# Side-chain replacements in a nanobody against a DUF4325 protein

The target was a DUF4325 domain-containing protein from Bacteroidales, possibly a single domain of it.

Target sequence: MQTLLLADLIGTELQSRTEAKRILTYISSSTYEKDIVIDFQGVMFISRSFADEFCEITEQHKLTHTIDVINKNEYVETVLDIVLRNRYQPKNVPDTGETKTFRDMDSLSEFLLTI

Starting nanobody, numbered sequentially like the target: QVQLQESGGGLVMTGGSLRLSCAVSGRTSIIDAMAWFRQAPGKEREFVSGMRWDTGRTYSADSVKDRFTISRDKTKNTVYLQMNSLKPEDTAVYYCAALLSPGSSNVYAAEKYLYWGQGTQVTVSS

A model of the two together, with the target as the first chain:
Amino acid sequence: MQTLLLADLIGTELQSRTEAKRILTYISSSTYEKDIVIDFQGVMFISRSFADEFCEITEQHKLTHTIDVINKNEYVETVLDIVLRNRYQPKNVPDTGETKTFRDMDSLSEFLLTI
Amino acid sequence: QVQLQESGGGLVMTGGSLRLSCAVSGRTSIIDAMAWFRQAPGKEREFVSGMRWDTGRTYSADSVKDRFTISRDKTKNTVYLQMNSLKPEDTAVYYCAALLSPGSSNVYAAEKYLYWGQGTQVTVSS
């Protein structure tokens, strides 16, 4: 089991796809380590670009590794949730009766954009 | 994308058992956790039991912890809920749901789950 403490390895504010791709470098250098823990302790912020690339990296590597993600704060969880919904929303999920749910997510998205 | 289909609901007497199944299809590599939720008439949807997809680690609500067991058949992409010692208060529509990768530390919150089945009715009679 290998733990990647992102605050120490990268930083407390994770802003770019390039920063997310550094995670791939650490995973690849541990080719014999099957169990990976990605630890967000001390990470205060992530951008949507970081979050999108992080989702791509974790999906790609779940084929060959067991990846567990821990200690996300509420802000980080919210950004990832927004990004996940945009990446994996079913094609035929129309805007039906879920307006309040979308509005809540949209309002949160606007808040995150102001940071 | 991921599609979920529940089955195995029905009418059962108090003290009886049922096993619910959730057939999982599509892009299963994006799943971080699977969970069962239930909703009784006039109540909010509540967490029942869940499983981290890769590790197999399980979580259950205290009210069902000793009676319900979640499990997975990896060869069939199927998640099960074994329900034993059923009580009338277990009467509800049961839903399976998928939490996508990377997941959420709050696996109990229904709003974190993006994909849902249509539900299966469980009715426990006296």

All structures here were computed, so every effect on binding is a prediction rather than a measurement.

## R27K and S101I

Together, R27K in CDR1 and S101I in CDR3 gave a better predicted binder. K27 kept the arginine's salt bridge to target E59. Whereas S101 had rested against target K62, I101 lay against helix residues E77, D81 and L84, plausibly providing more nonpolar contact.

Binder P102 traded contacts with target C55 and L80 for V69 and a backbone hydrogen bond to K72. Binder I31 gained a backbone hydrogen bond to target K62, while binder D54 lost its salt bridge to that lysine. Neither replacement could be credited alone, and both entered the incumbent, the best design so far.

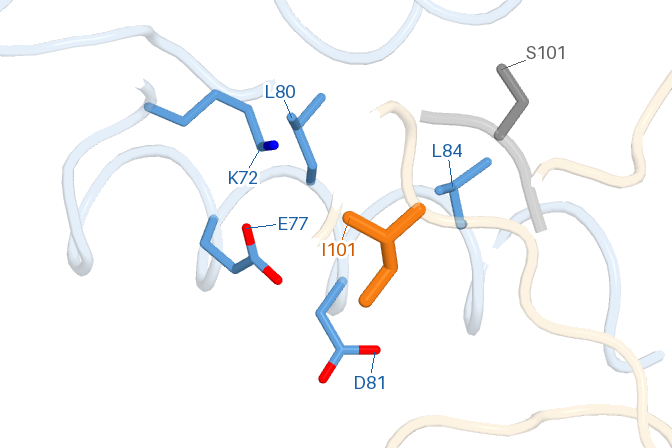
S101I near target E77, D81 and L84, with the old binder overlaid on the new pose (old side chain gray, new orange, target blue). In every panel, a dashed line is a polar contact in that particular model; only those that persist from model to model count as bonds in the text.

## I101L and S105A

Predicted binding was sharply reduced by I101L with S105A, both in CDR3. I101 had fitted against target E77, D81 and L84, while S105 only grazed E77. The variant had no reliable pose, though leucine's different branching may have spoiled the fit.

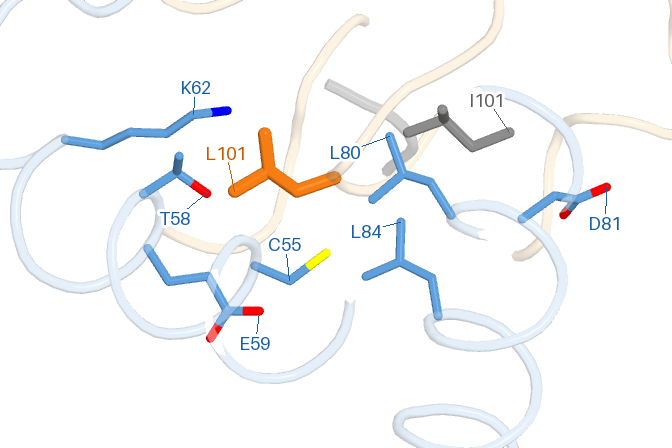
I101L overlaid on the earlier pose, with target K62, D81 and L84.

## P102W and L114V

The CDR3 pair P102W and L114V made a far poorer predicted binder, with no trustworthy placement. P102 had contacted target F54, V69 and K72, and L114 had covered target R85, Y88 and Q89. Tryptophan may have been too bulky, or valine too short.

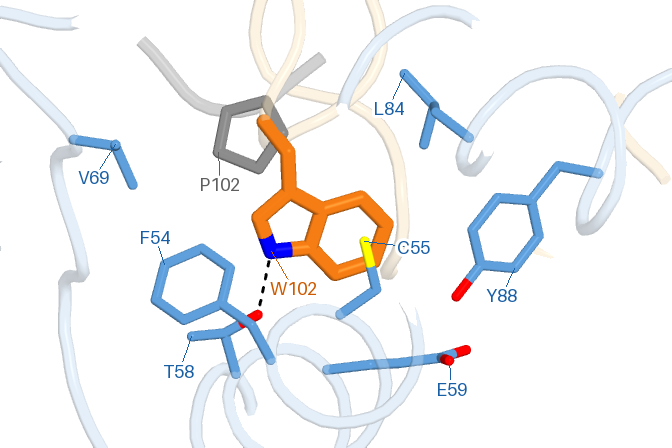
P102W with target F54, V69 and L84.

## I30W, D54L and S105G

With I30W, D54L and S105G, the modelled interface deteriorated badly. In CDR1, I30 had leaned on target E59 and Y88; in CDR2, D54 had touched target K62; S105 had skimmed E77. Crowding by tryptophan or extra flexibility from glycine was possible, but the pose was too uncertain to tell.

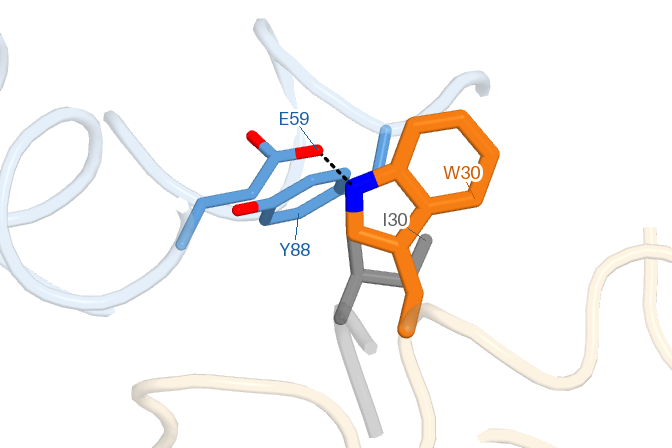
I30W beside target E59 and Y88.

## S104A

The modelled interaction got stronger with S104A alone. This CDR3 serine had hydrogen-bonded to target E77, whereas alanine only brushed K72 and E77. However, binder S105 now bonded to E77 through both backbone and side chain, and binder K112 gained a salt bridge to it. Removing the hydroxyl apparently freed the glutamate for better partners, and A104 joined the incumbent.

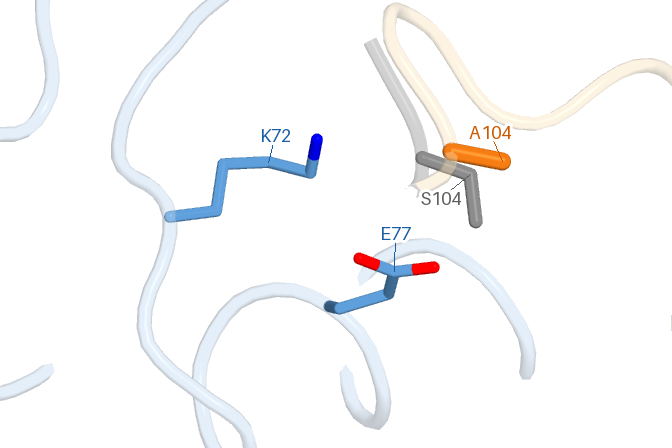
S104A beside target K72 and E77.

## A33L, A104S and V107Y

The variant carrying A33L, A104S and V107Y was expected to be a much weaker binder and could not be placed reliably. Neither A33 in CDR1 nor V107 in CDR3 had consistently touched the target, so enlarging them may have disturbed the loops. A104S also undid the preceding gain near target E77.

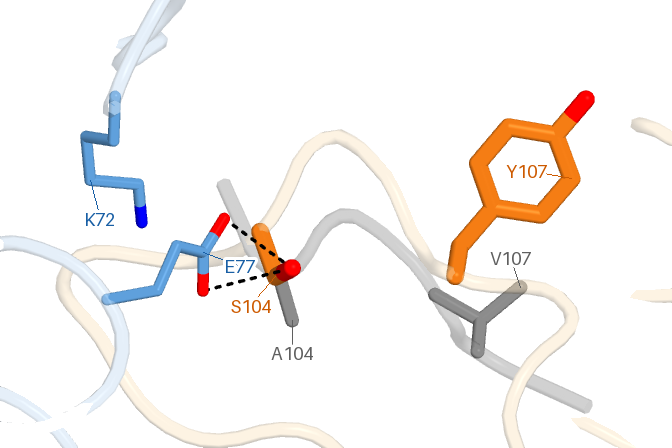
A104S and V107Y, with target K72 and E77.

## K27R, I101L and L114D

Combining K27R, I101L and L114D greatly reduced predicted binding and left the pose unresolved. K27R preserved the charge facing target E59, but L114D put a carboxylate where leucine had covered target R85, Y88 and Q89. I101L again altered the contact with the target helix, though its share of the loss was unknown.

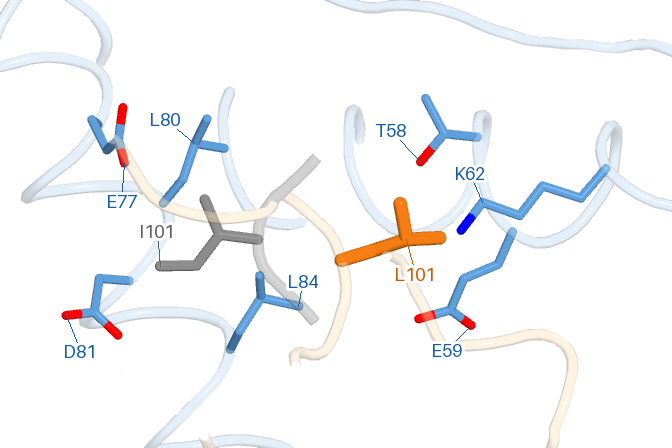
I101L overlaid on the earlier pose, with target E77, D81 and L84.

## Y115E

On its own, Y115E in CDR3 produced a much poorer predicted binder, without a dependable pose. The tyrosine had lain against target Y88 and P90 and hydrogen-bonded to the Y88 backbone. Glutamate probably could not replace either the ring's surface or its hydroxyl donor.

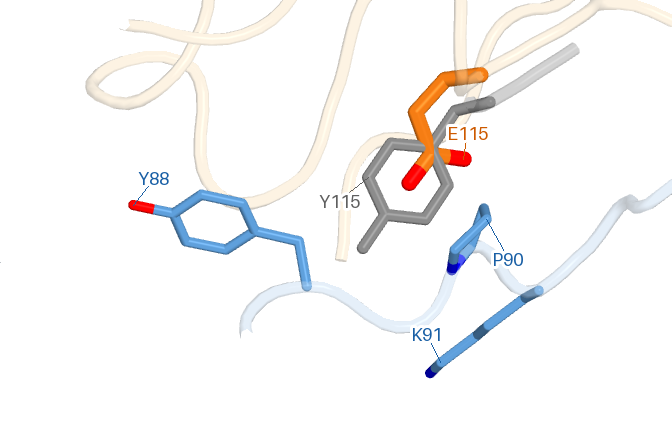
Y115E near target Y88, P90 and K91.

## D32W, A104H and S105F

The modelled interaction got far weaker with D32W, A104H and S105F. D32 in CDR1 had only grazed target K62, while A104 and the hydrogen-bonding S105 sat by target E77. No convincing pose emerged, and the added rings may collectively have been too large.

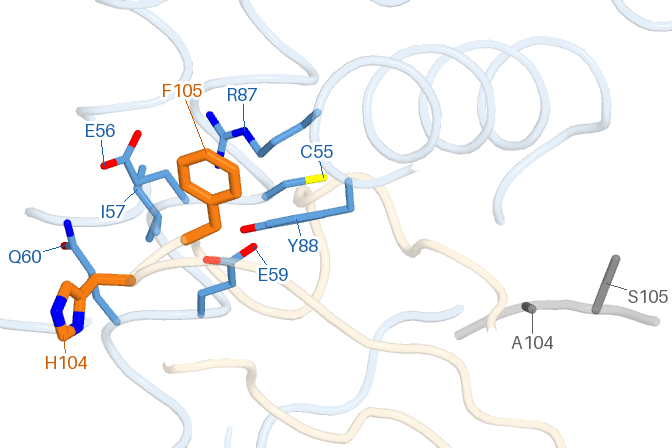
S105F and A104H overlaid on the earlier pose, with target E59, R87 and Y88.

## R52F, D54N and S105L

Predicted binding was improved by R52F and D54N in CDR2 together with S105L. Position 52 made no consistent target contact before or after. Where D54 had touched target K62, N54 reached a target strand, resting on T66 and hydrogen-bonding to D68 and the I67 backbone. Unlike aspartate, asparagine can donate hydrogen bonds, which plausibly suited these acceptors.

L105 gave up serine's side-chain bond to target E77 but kept the backbone bond and nestled against E74 and E77. Binder P102 lost contact with target F54, as did binder Y115 with target P90. All three replacements entered the incumbent, their separate contributions unknown.

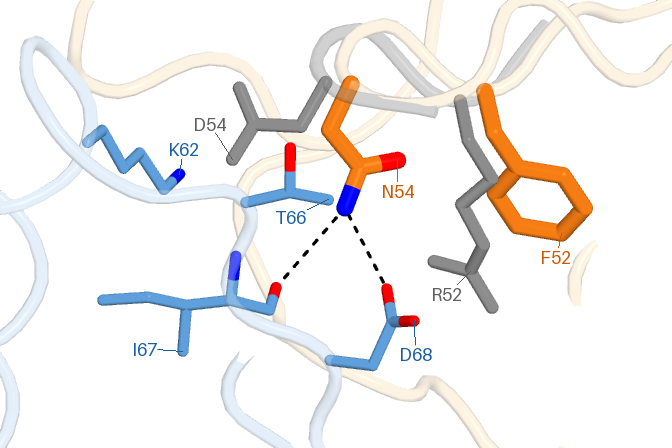
D54N and R52F, with target T66, I67 and D68.

## K27R and A104S

The reversions K27R and A104S yielded a far poorer predicted binder, and the pose moved. R27 kept the salt bridge to target E59 but approached the similarly charged target R87. S104 regained its hydrogen bond to target E77. Repulsion or renewed competition for E77 could have contributed.

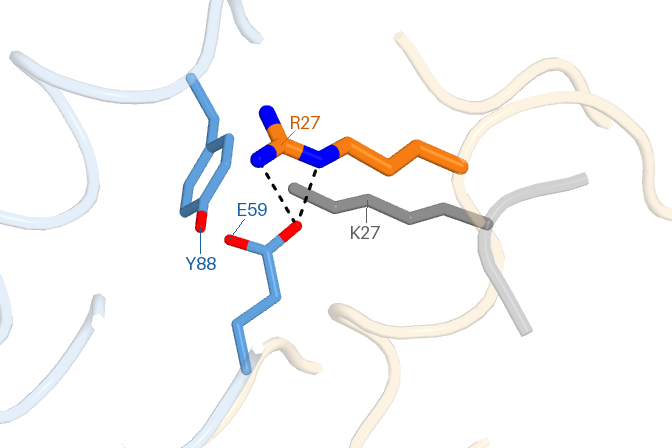
K27R beside target E59 and Y88.

## D32P, N54Y and Y115F

After D32P, N54Y and Y115F, the modelled interface deteriorated severely and no pose was credible. N54Y removed the amide that had bonded to target I67 and D68, and Y115F removed the hydroxyl available to the target Y88 backbone. Proline at the lightly contacting position 32 may also have strained CDR1.

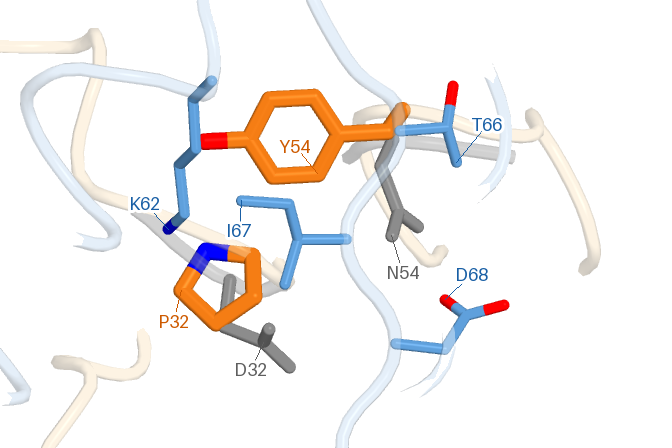
N54Y and D32P overlaid on the earlier pose, with target K62, T66, I67 and D68.

## S29E and L114T

S29E with L114T was expected to be a far weaker binder, and its placement was uncertain. S29 in CDR1 had scarcely reached target K62. Like valine and aspartate before it, threonine offered less nonpolar surface than L114 for target R85, Y88 and Q89, a possible common cause.

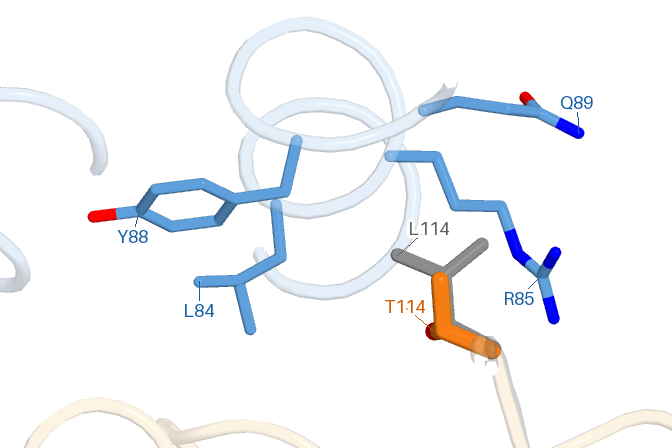
L114T overlaid on the earlier pose, with target R85, Y88 and Q89.

## A110P

Predicted binding was essentially unchanged by A110P in CDR3. Neither residue made lasting contact with the target, and the loop seemed to tolerate proline. The incumbent kept alanine.

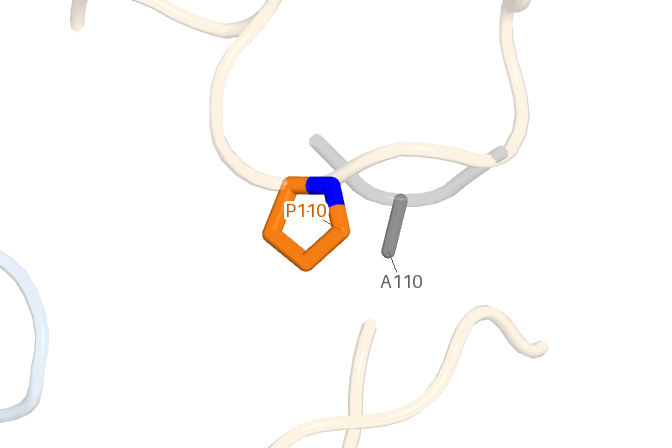
A110P, with no target residue near enough to draw.

## Y115D

The single replacement Y115D greatly weakened the modelled interaction and left no reliable pose. Like glutamate, aspartate lacked the ring and hydroxyl with which tyrosine had engaged target Y88, probably explaining both losses.

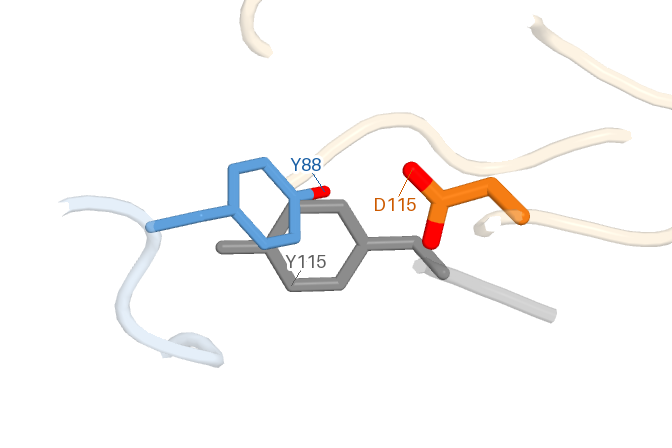
Y115D beside target Y88.

## I30T and L105A

A much poorer predicted binder resulted from I30T with L105A. I30 had lain against target E59 and Y88, and L105 against target E74 and E77. Both replacements shed nonpolar surface, a likely cost, although the new pose could not be established.

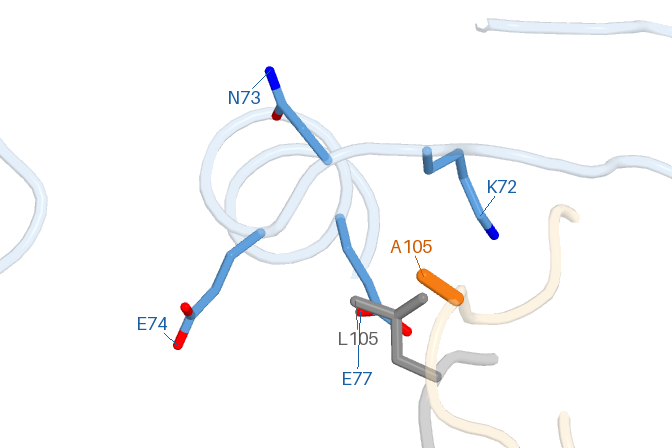
L105A near target K72, E74 and E77.

## I101F and G103R

Predicted binding was heavily reduced by I101F with G103R in CDR3, and the binder found no convincing position. Phenylalanine may have fitted target E77, D81 and L84 less well than isoleucine. G103 had bonded to target K72 through its backbone, and arginine brought bulk and positive charge near that lysine.

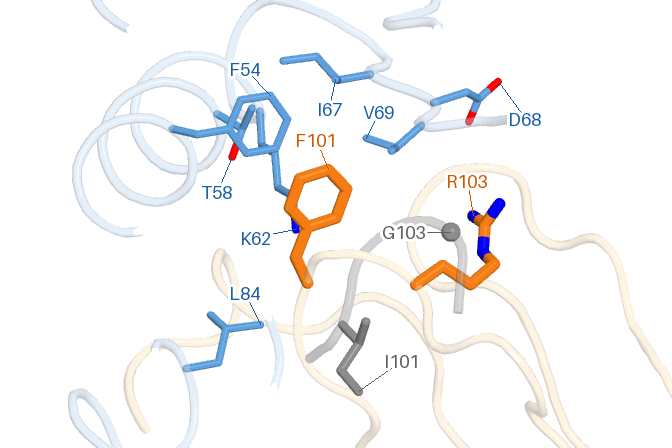
I101F and G103R overlaid on the earlier pose, with target F54, K62, V69 and L84.

## L105Y and E111R

The modelled interface deteriorated markedly with L105Y and E111R in CDR3. Y105 kept the backbone hydrogen bond to target E77 but lost leucine's snug contact with E74 and E77. R111 kept the backbone bond to target R85, although reversing the charge near that arginine may have been costly.

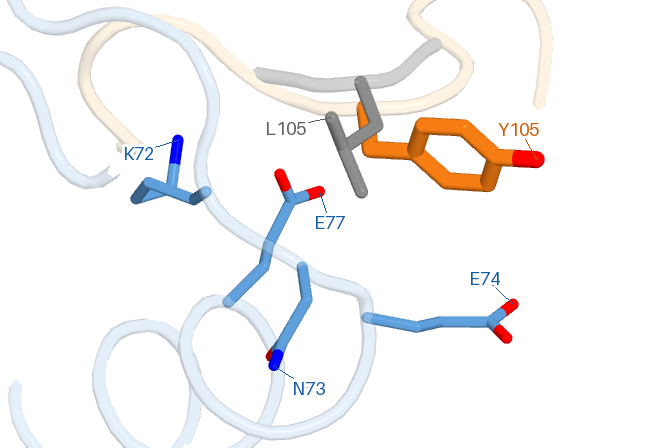
L105Y near target K72, E74 and E77.

## The final design

The best design carried R27K, R52F, D54N, S101I, S104A and S105L. It was expected to be a far stronger binder than the start, with moderate confidence in its modelled interface.

Final sequence: QVQLQESGGGLVMTGGSLRLSCAVSGKTSIIDAMAWFRQAPGKEREFVSGMFWNTGRTYSADSVKDRFTISRDKTKNTVYLQMNSLKPEDTAVYYCAALLIPGALNVYAAEKYLYWGQGTQVTVSS

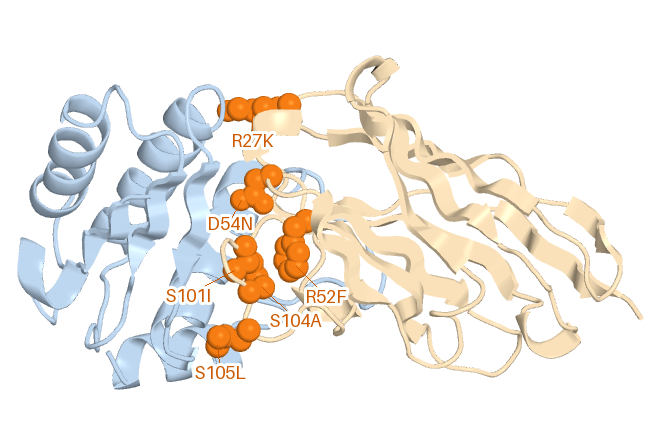
The final complex, with the target pale blue, the binder pale orange and the changed side chains as orange spheres.

## What the predictions favored

CDR3 carried most of the interface. The predictions favored aliphatic side chains against the target's helices: binder I101 on E77, D81 and L84, L105 on E74 and E77, and L114 on R85, Y88 and Q89. Binder P102 and G103 supplied backbone bonds to target K72, and alanine at 104 seemed to leave target E77 available to binder K112.

Target Y88 was surrounded by binder I30, L100, L114 and Y115, the last offering both a ring and a hydrogen bond. Elsewhere, the favored design paired binder K27 with target E59, and the neutral amide of binder N54 with target I67 and D68.

The clearest things to avoid were acidic residues at binder position 115 and serine in place of alanine at 104, since these were tested alone. Reshaping I101, shortening L114 and adding bulky rings at 30, 54 or 101–105 also accompanied large predicted losses, but only alongside other replacements.